Nanobody substitutions against a carboxymuconolactone decarboxylase-like protein

The target is a carboxymuconolactone decarboxylase-like domain-containing protein: MTDFPSHDIDSAPDASKPLLENSQKAFGRLPGLHKVMAESPQVLEGYQVLHKLFTETAFDADEMTVVWQAINVEHECHYCVPAHTGIAKRMKVSDEISDALRDETALPTAKLEALRTFTLRMLRGRGNVTDAQMKEFFNAGYGHRAVLDVILGLAQKTMSNYINHVAETPLDEPVKPLAWTRGKTPVTA

The starting nanobody, numbered sequentially along its chain, is: EVQLLESGGGEVQPGGSLRLSCAASGFTSNSSYMSWYRQAPGKQREWVSTIDWNGKAKYAESVKGRFTISRDNAKNTLYLQMSSLRAEDTAVYYCARLDLWVLWGFYEGSDVWGQGTLVTVKP

The predicted pose of the binder on its target:
């Protein structure tokens, strides 16, 4: 594996410094993902914008978590699954939902299950969903906006999932108790 | 600078109602997660309710069905309508802006808090 720089504010490219300063202010520390992304100011800014825009969609906190974690789990992102478990807790998403996403077991409502199913169909099919699959999603109570917003979530999480794979980004200390391996229950928490 | 100012607290009889207000300045409240927390004497601060920018709300189990969070975007103000008040609802109530960039669940450093408003439910 190649060693990607894990920047701090002082070591980062000049254009990344304000973006990292915002992250430091927001978190009290720099997330490892942002420290890796800072090598490319455009990647760091692009990710921050995509995250903000996705949180501004019509999805509620439970639905945002379903879309994010379905993608994170399918991509086997060992960094993002714990990070978004922490985000889910902050947004007051139940542990039942987080556990079902992490362990790939049934979600508590048919509507959330339909959202996970559609997100995975979009991801696995590289956008090639059938008319029948589209109709199932609409019958669950979603519309054309939700289709586009799932794709927005795909853009965001594909960027972070792939970066974390190639950079082997270490877990941030606060989410280490939430560590995850696909097909296994985390051993600490 | 982001600032939050709560008002509307006071004394109320059991079963009564109060409406708390939180005036926001320095940001547009409809672009943030906004929350109410409360702290009773001798207890830890506890979460009460959260509203996202789409107006979708979540509630702590202890207040569900009795409290309603809402937002008036024209006034940049967050509300908590409290009804069927009980003695255990007595607390200082705080509004907060949650910054979704504080995504790890373990840090509150970028959240903005108001000064609090006291609600007392008489015995």
């Amino acid at each position: 594996m190649t060693d990607f720089p894990s920047h701090d504010i002082d070591s980062a490219p000049d254009a990344s410094k304000p973006l990292l300063e915002n992250s430091q202010k927001a978190f009290g520390r720099l997330p490892g993902l942002h420290k890796v992304m800072a090598e490319s100011p455009q990647v760091l800014e692009g990710y921050q914008v995509l995250h903000k825009l996705f949180t501004e969609t019509a999805f509620d906190a439970d639905e945002m978590t379903v879309v994010w974690q379905a993608i994170n789990v399918e991509h086997e992102c060992h960094y993002c699954v714990p990070a978004h478990t922490g985000i889910a807790k902050r947004m007051k998403v139940s542990d039942e939902i987080s556990d079902a996403l992490r362990d790939e077991t049934a979600l508590p409502t048919a509507k959330l299950e339909a959202l996970r199913t559609f997100t995975l169909r979009m991801l696995r099919g590289r956008g090639n969903v059938t008319d029948a699959q589209m109709k199932e999603f609409f019958n669950a109570g979603y519309g054309h906006r939700a289709v586009l917003d799932v794709i927005l979530g795909l853009a965001q999480k594909t960027m972070s999932n792939y970066i974390n794979h190639v950079a082997e980004t270490p877990l941030d200390e606060p989410v280490k108790p939430l560590a995850w391996t696909r097909g296994k229950t985390p051993v600490t928490a | 600078e982001v600032q939050l100012l709560e008002s509307g607290g006071g004394e109320v009889q059991p079963g009564g109602s109060l409406r708390l207000s939180c005036a926001a300045s320095g940001f547009t409240s409809n672009s943030s997660y906004m929350s109410w927390y409360r702290q009773a004497p001798g207890k830890q601060r506890e979460w009460v309710s959260t509203i996202d920018w789409n107006g979708k709300a979540k509630y702590a189990e202890s207040v569900k069905g009795r409290f309603t969070i809402s937002r008036d975007n024209a006034k940049n103000t967050l509300y908590l309508q409290m009804s069927s008040l009980r003695a255990e609802d007595t607390a200082v109530y705080y509004c907060a802006r949650l910054d979704l960039w504080v995504l790890w669940g373990f840090y509150e450093g970028s959240d903005v808090w108001g000064q609090g408003t006291l609600v007392t439910v008489k015995p």

All structures and binding changes here are computed predictions, not measurements.

The first variant is W101Y/F106N, in CDR3. The starting design cannot be placed reliably on the target, so the old contacts are unknown. Predicted stability is essentially unchanged, and the start is retained. Y101 lies against target F27 and H51, while N106 finds no lasting partner.

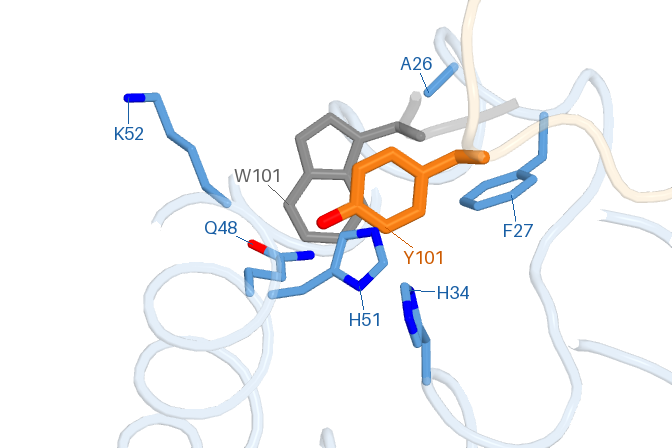
W101Y near target F27, H51 and K52, with the old side chain gray, the new one orange and target residues blue. Here and below, any dashes link polar atoms that lie close in one sampled model; a bond that most other predictions lack is treated as absent in the text.

V102D/L103I also alters CDR3 residues whose contacts are unknown. It makes no real difference to predicted stability and is not kept. The binding mode stays uncertain, leaving no contacts to interpret.

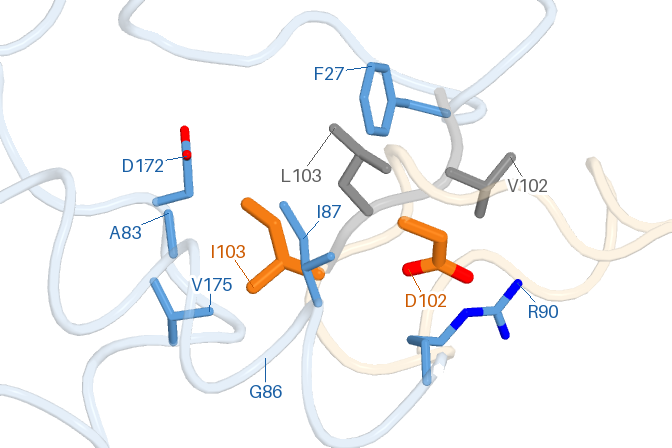
V102D/L103I with target F27, I87 and R90.

Y33L replaces a CDR1 tyrosine, again without known contacts. It is predicted to stabilize the complex greatly and becomes the best design so far. The nanobody now has a defined position, with L33 against target M91. A compact aliphatic side chain probably fits beside this methionine better than a bulky ring.

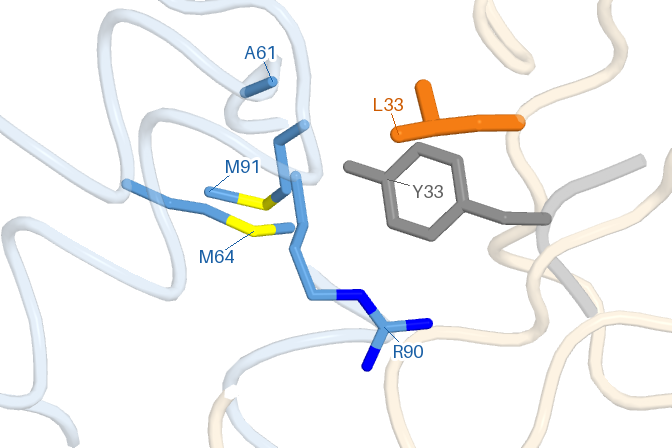
Y33L with target A61, M64 and M91.

Y107M/S110L changes CDR3, where Y107 contacts target F27 and P174 and makes a backbone hydrogen bond to R90, while binder S110 grazes target A26 and R90. Strong destabilization is predicted. L110 meets target A26, and M107 keeps the target contacts except P174. Losing the ring may matter, but either substitution could be responsible.

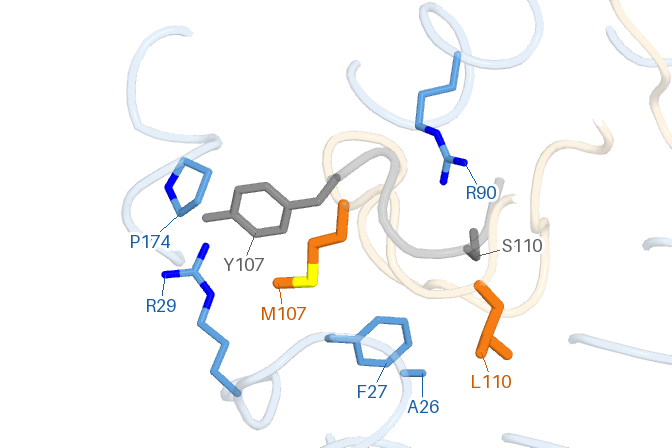
Y107M/S110L with target A26, F27, R90 and P174.

L33F/G109K alters the CDR1 leucine on target M91 and a CDR3 glycine with no regular partner. The pair is predicted to destabilize the complex greatly. F33 touches target A61 as well as M91, and K109 remains unengaged. The ring may crowd the site, or the loop may need glycine's flexibility.

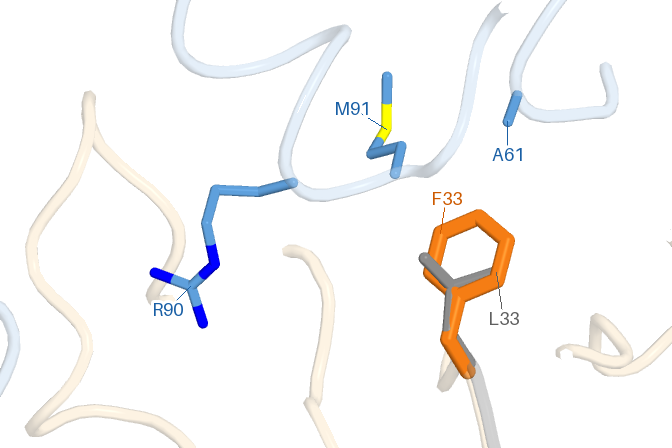
L33F with target A61, R90 and M91.

S29T/F106Y involves a CDR1 serine without persistent contacts and a CDR3 phenylalanine resting on target P174 and V175. The predicted complex is far less stable, and the nanobody's placement becomes uncertain. A hydroxyl may be unwelcome on that nonpolar patch, although S29T could contribute.

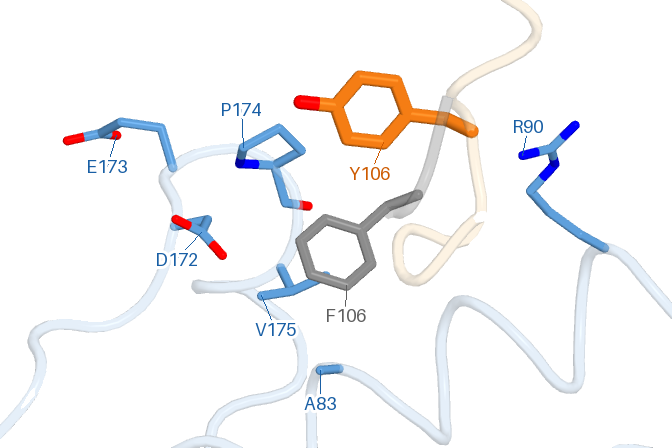
F106Y, overlaid on the earlier design's pose, near target P174 and V175.

W101A/Y107F trims two CDR3 residues: W101 lies against target K52, and Y107 against target F27 and P174. This variant is predicted to stabilize the complex greatly, and both substitutions carry forward. A101 still touches target K52, and F107 retains target P174 and the backbone bond to R90. Binder N30, W104 and S110 gain contacts with target E56, H51 and F27, respectively, while binder W53 leaves target D60. Shedding bulk and a hydroxyl may let the loops settle better, though neither effect is isolated.

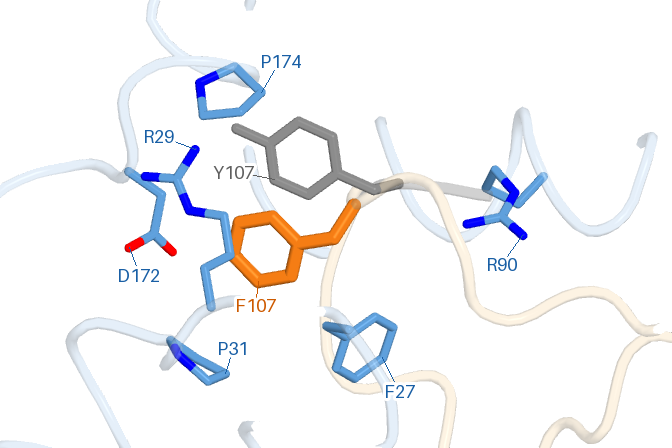
Y107F with target F27, R90 and P174.

F107Q alone replaces that ring on target P174 with an amide. A large destabilization is predicted. Q107 keeps the backbone bond to target R90, touches target F27 and hydrogen-bonds to its backbone, but binder N30 and W104 lose contacts. The new polar bond apparently cannot replace a broad hydrophobic surface.

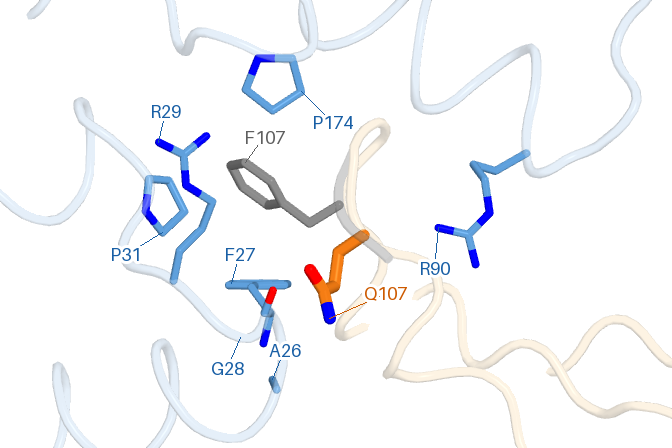
F107Q with target F27, R90 and P174.

G105L/F107Y enlarges a CDR3 glycine that skims target F27, I87 and R90, and restores the hydroxyl to the ring on target P174. It is predicted to destabilize the complex. L105 reaches target P31 and Y107 contacts target F27, R29 and P174, while binder N30 loses target E56. The added bulk may shift the loop unfavorably.

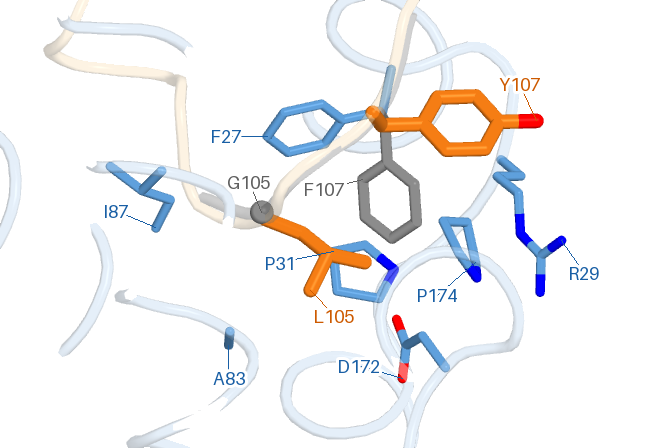
G105L/F107Y with target F27, R29, P31 and P174.

V102F/F107Y combines the same tyrosine with a change to the CDR3 valine on target A26. Predicted stability again falls. F102 covers target A26 and F27, Y107 spreads over target F27, R29, P31, D172 and P174, and binder W104 shifts toward target L33, Y79 and A83. These contacts do not explain the loss, though the shared F107Y suggests phenylalanine suits the position better.

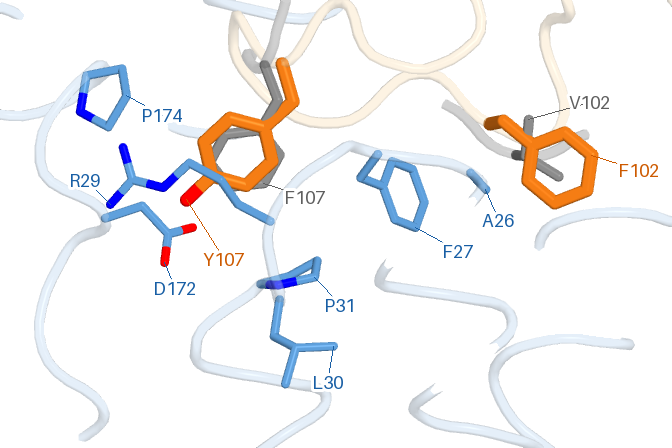
V102F/F107Y with target A26, F27, R29 and D172.

F107H puts a smaller, more polar ring in place of the phenylalanine on target P174. This is predicted to destabilize the complex severely. H107 sits against target F27 and G28, without the P174 contact or the backbone bond to R90. Like the glutamine result, this points to a need for a large nonpolar ring.

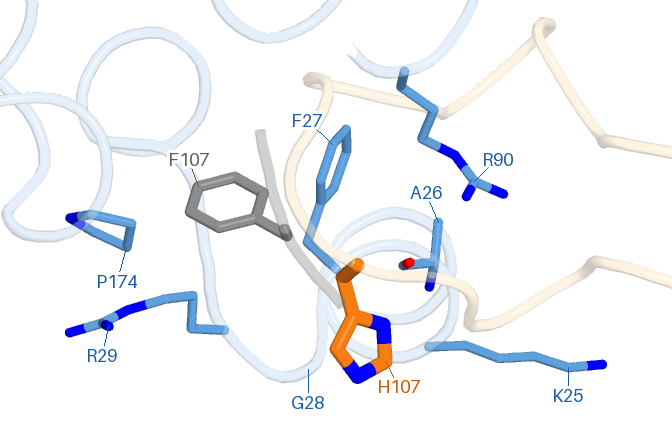
F107H with target F27, G28, R90 and P174.

V102I slightly extends the valine touching target A26. Predicted stability holds level, and valine stays. I102 touches the same alanine, so the extra carbon seems to add nothing.

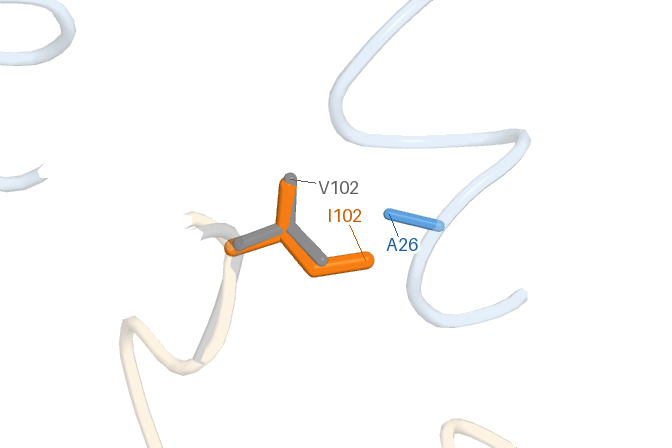
V102I beside target A26.

N30R/K56N changes a CDR1 asparagine on target E56 and a CDR2 lysine that forms salt bridges with target D60 and D62. It is predicted to stabilize the complex and becomes the best design so far. R30 lies against target E56, though near the like-charged target R145, and N56 touches target D60 without the salt bridges. Binder N54 gains a hydrogen bond to the target T57 backbone, and binder W104 gains one to target Y79 while leaving S23 and H34. These rearrangements, or arginine's proximity to a glutamate, may outweigh the losses.

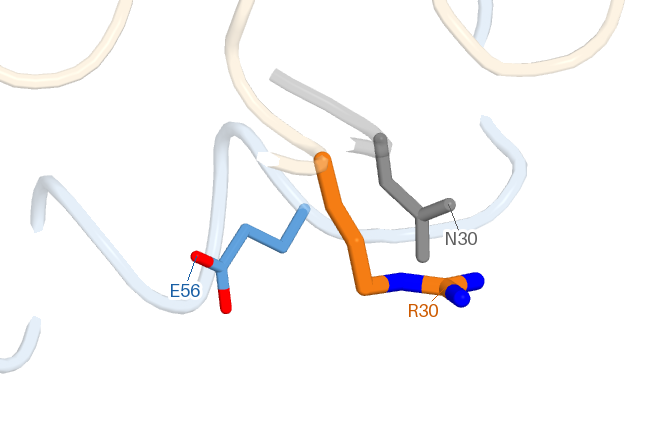
N30R beside target E56.

R30F/N56L makes both positions hydrophobic where they meet target E56 and D60. The prediction is a sharp destabilization, with no dependable placement of the nanobody. Nonpolar groups probably suit these acidic neighbors poorly.

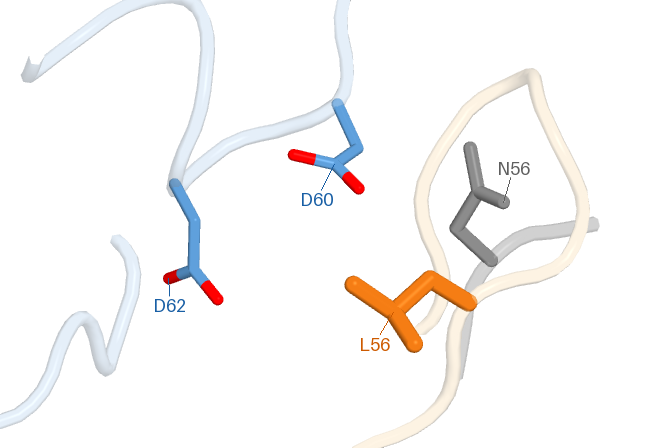
N56L with target D60 and D62.

R30T/S110M replaces the arginine on target E56 and the CDR3 serine whose backbone hydrogen-bonds to that of target A26. The variant is predicted to destabilize the complex. T30 and M110 only brush target E56 and R90, respectively, and the hydrogen bonds to target A26, T57 and Y79 disappear. Threonine may be too short, and methionine may disturb the close backbone approach.

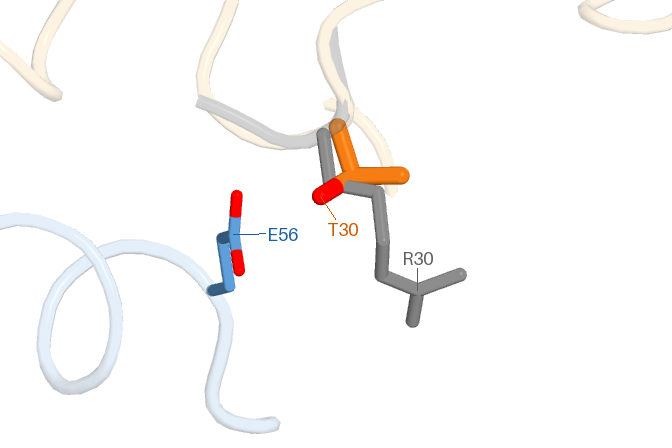
R30T beside target E56.

L100Y/D111N alters CDR3, where L100 nestles among target T55, M64 and M91 with a backbone hydrogen bond to H51, and binder D111 forms a salt bridge with target R90. Predicted stability drops steeply. Y100 keeps the packing partners but not the hydrogen bond, N111 hardly reaches R90, and binder G109 and S110 lose their backbone bonds to the target. Both crowding and the missing charge are plausible causes.

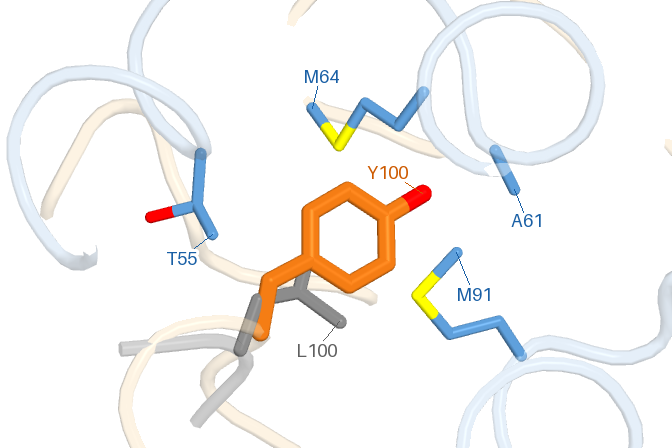
L100Y with target T55, M64 and M91.

S31H/K58V changes a CDR1 serine lightly touching target T55 and E56, and a CDR2 lysine that contacts target K92 and forms a salt bridge with D62. It is predicted to destabilize the complex greatly. H31 takes up target E56 as binder R30 loses it, V58 keeps only target K92, and binder N54 and N56 lose contacts. The lost salt bridge or competition for the glutamate may be responsible.

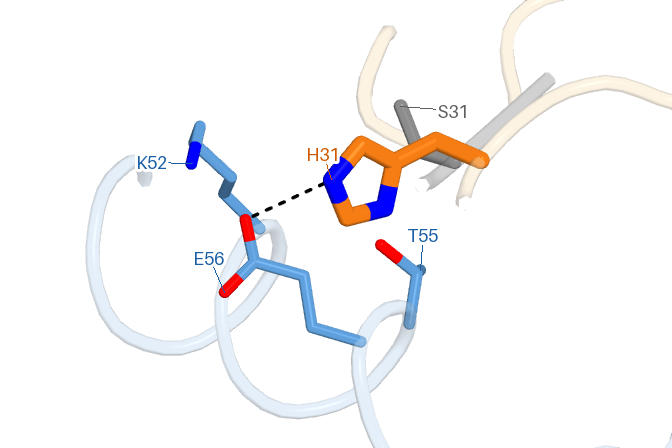
S31H with target K52, T55 and E56.

The best design overall carries N30R/Y33L/K56N/W101A/Y107F and is predicted to form a far more stable complex than the start: EVQLLESGGGEVQPGGSLRLSCAASGFTSRSSLMSWYRQAPGKQREWVSTIDWNGNAKYAESVKGRFTISRDNAKNTLYLQMSSLRAEDTAVYYCARLDLAVLWGFFEGSDVWGQGTLVTVKP

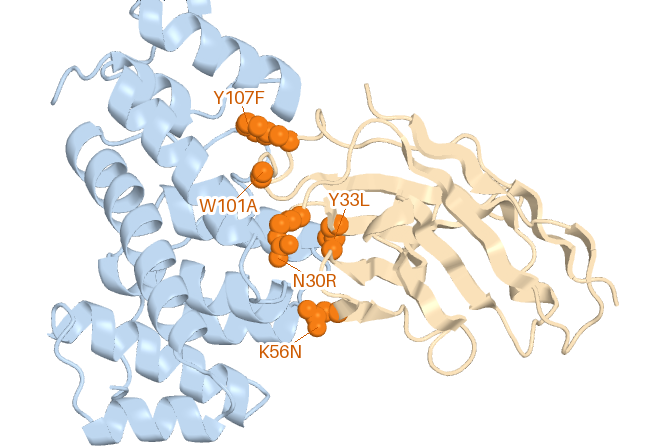
The final complex, with the target pale blue, the binder pale orange and side chains that differ from the start as orange spheres.

The predictions favor a binder with a largely hydrophobic CDR3. In the final model, L100 sits on target T55, M64 and M91, W104 lies among target F27, Y79, H84 and I87, and F106 and F107 both contact target P174. Single substitutions give the clearest support for phenylalanine at binder position 107 and leucine at 33, and show that 102 accepts valine or isoleucine. Paired substitutions suggest, less certainly, keeping binder L100 and F106, with small residues at 101, 105, 109 and 110.

Around that core, the favored design places R30 by target E56 and N56 by target D60, with salt bridges from binder K58 to target D62 and from binder D111 to target R90. The predictions argue against polar replacements for either CDR3 phenylalanine, aromatic rings at binder positions 33 and 100, and hydrophobic side chains facing the target's acidic residues.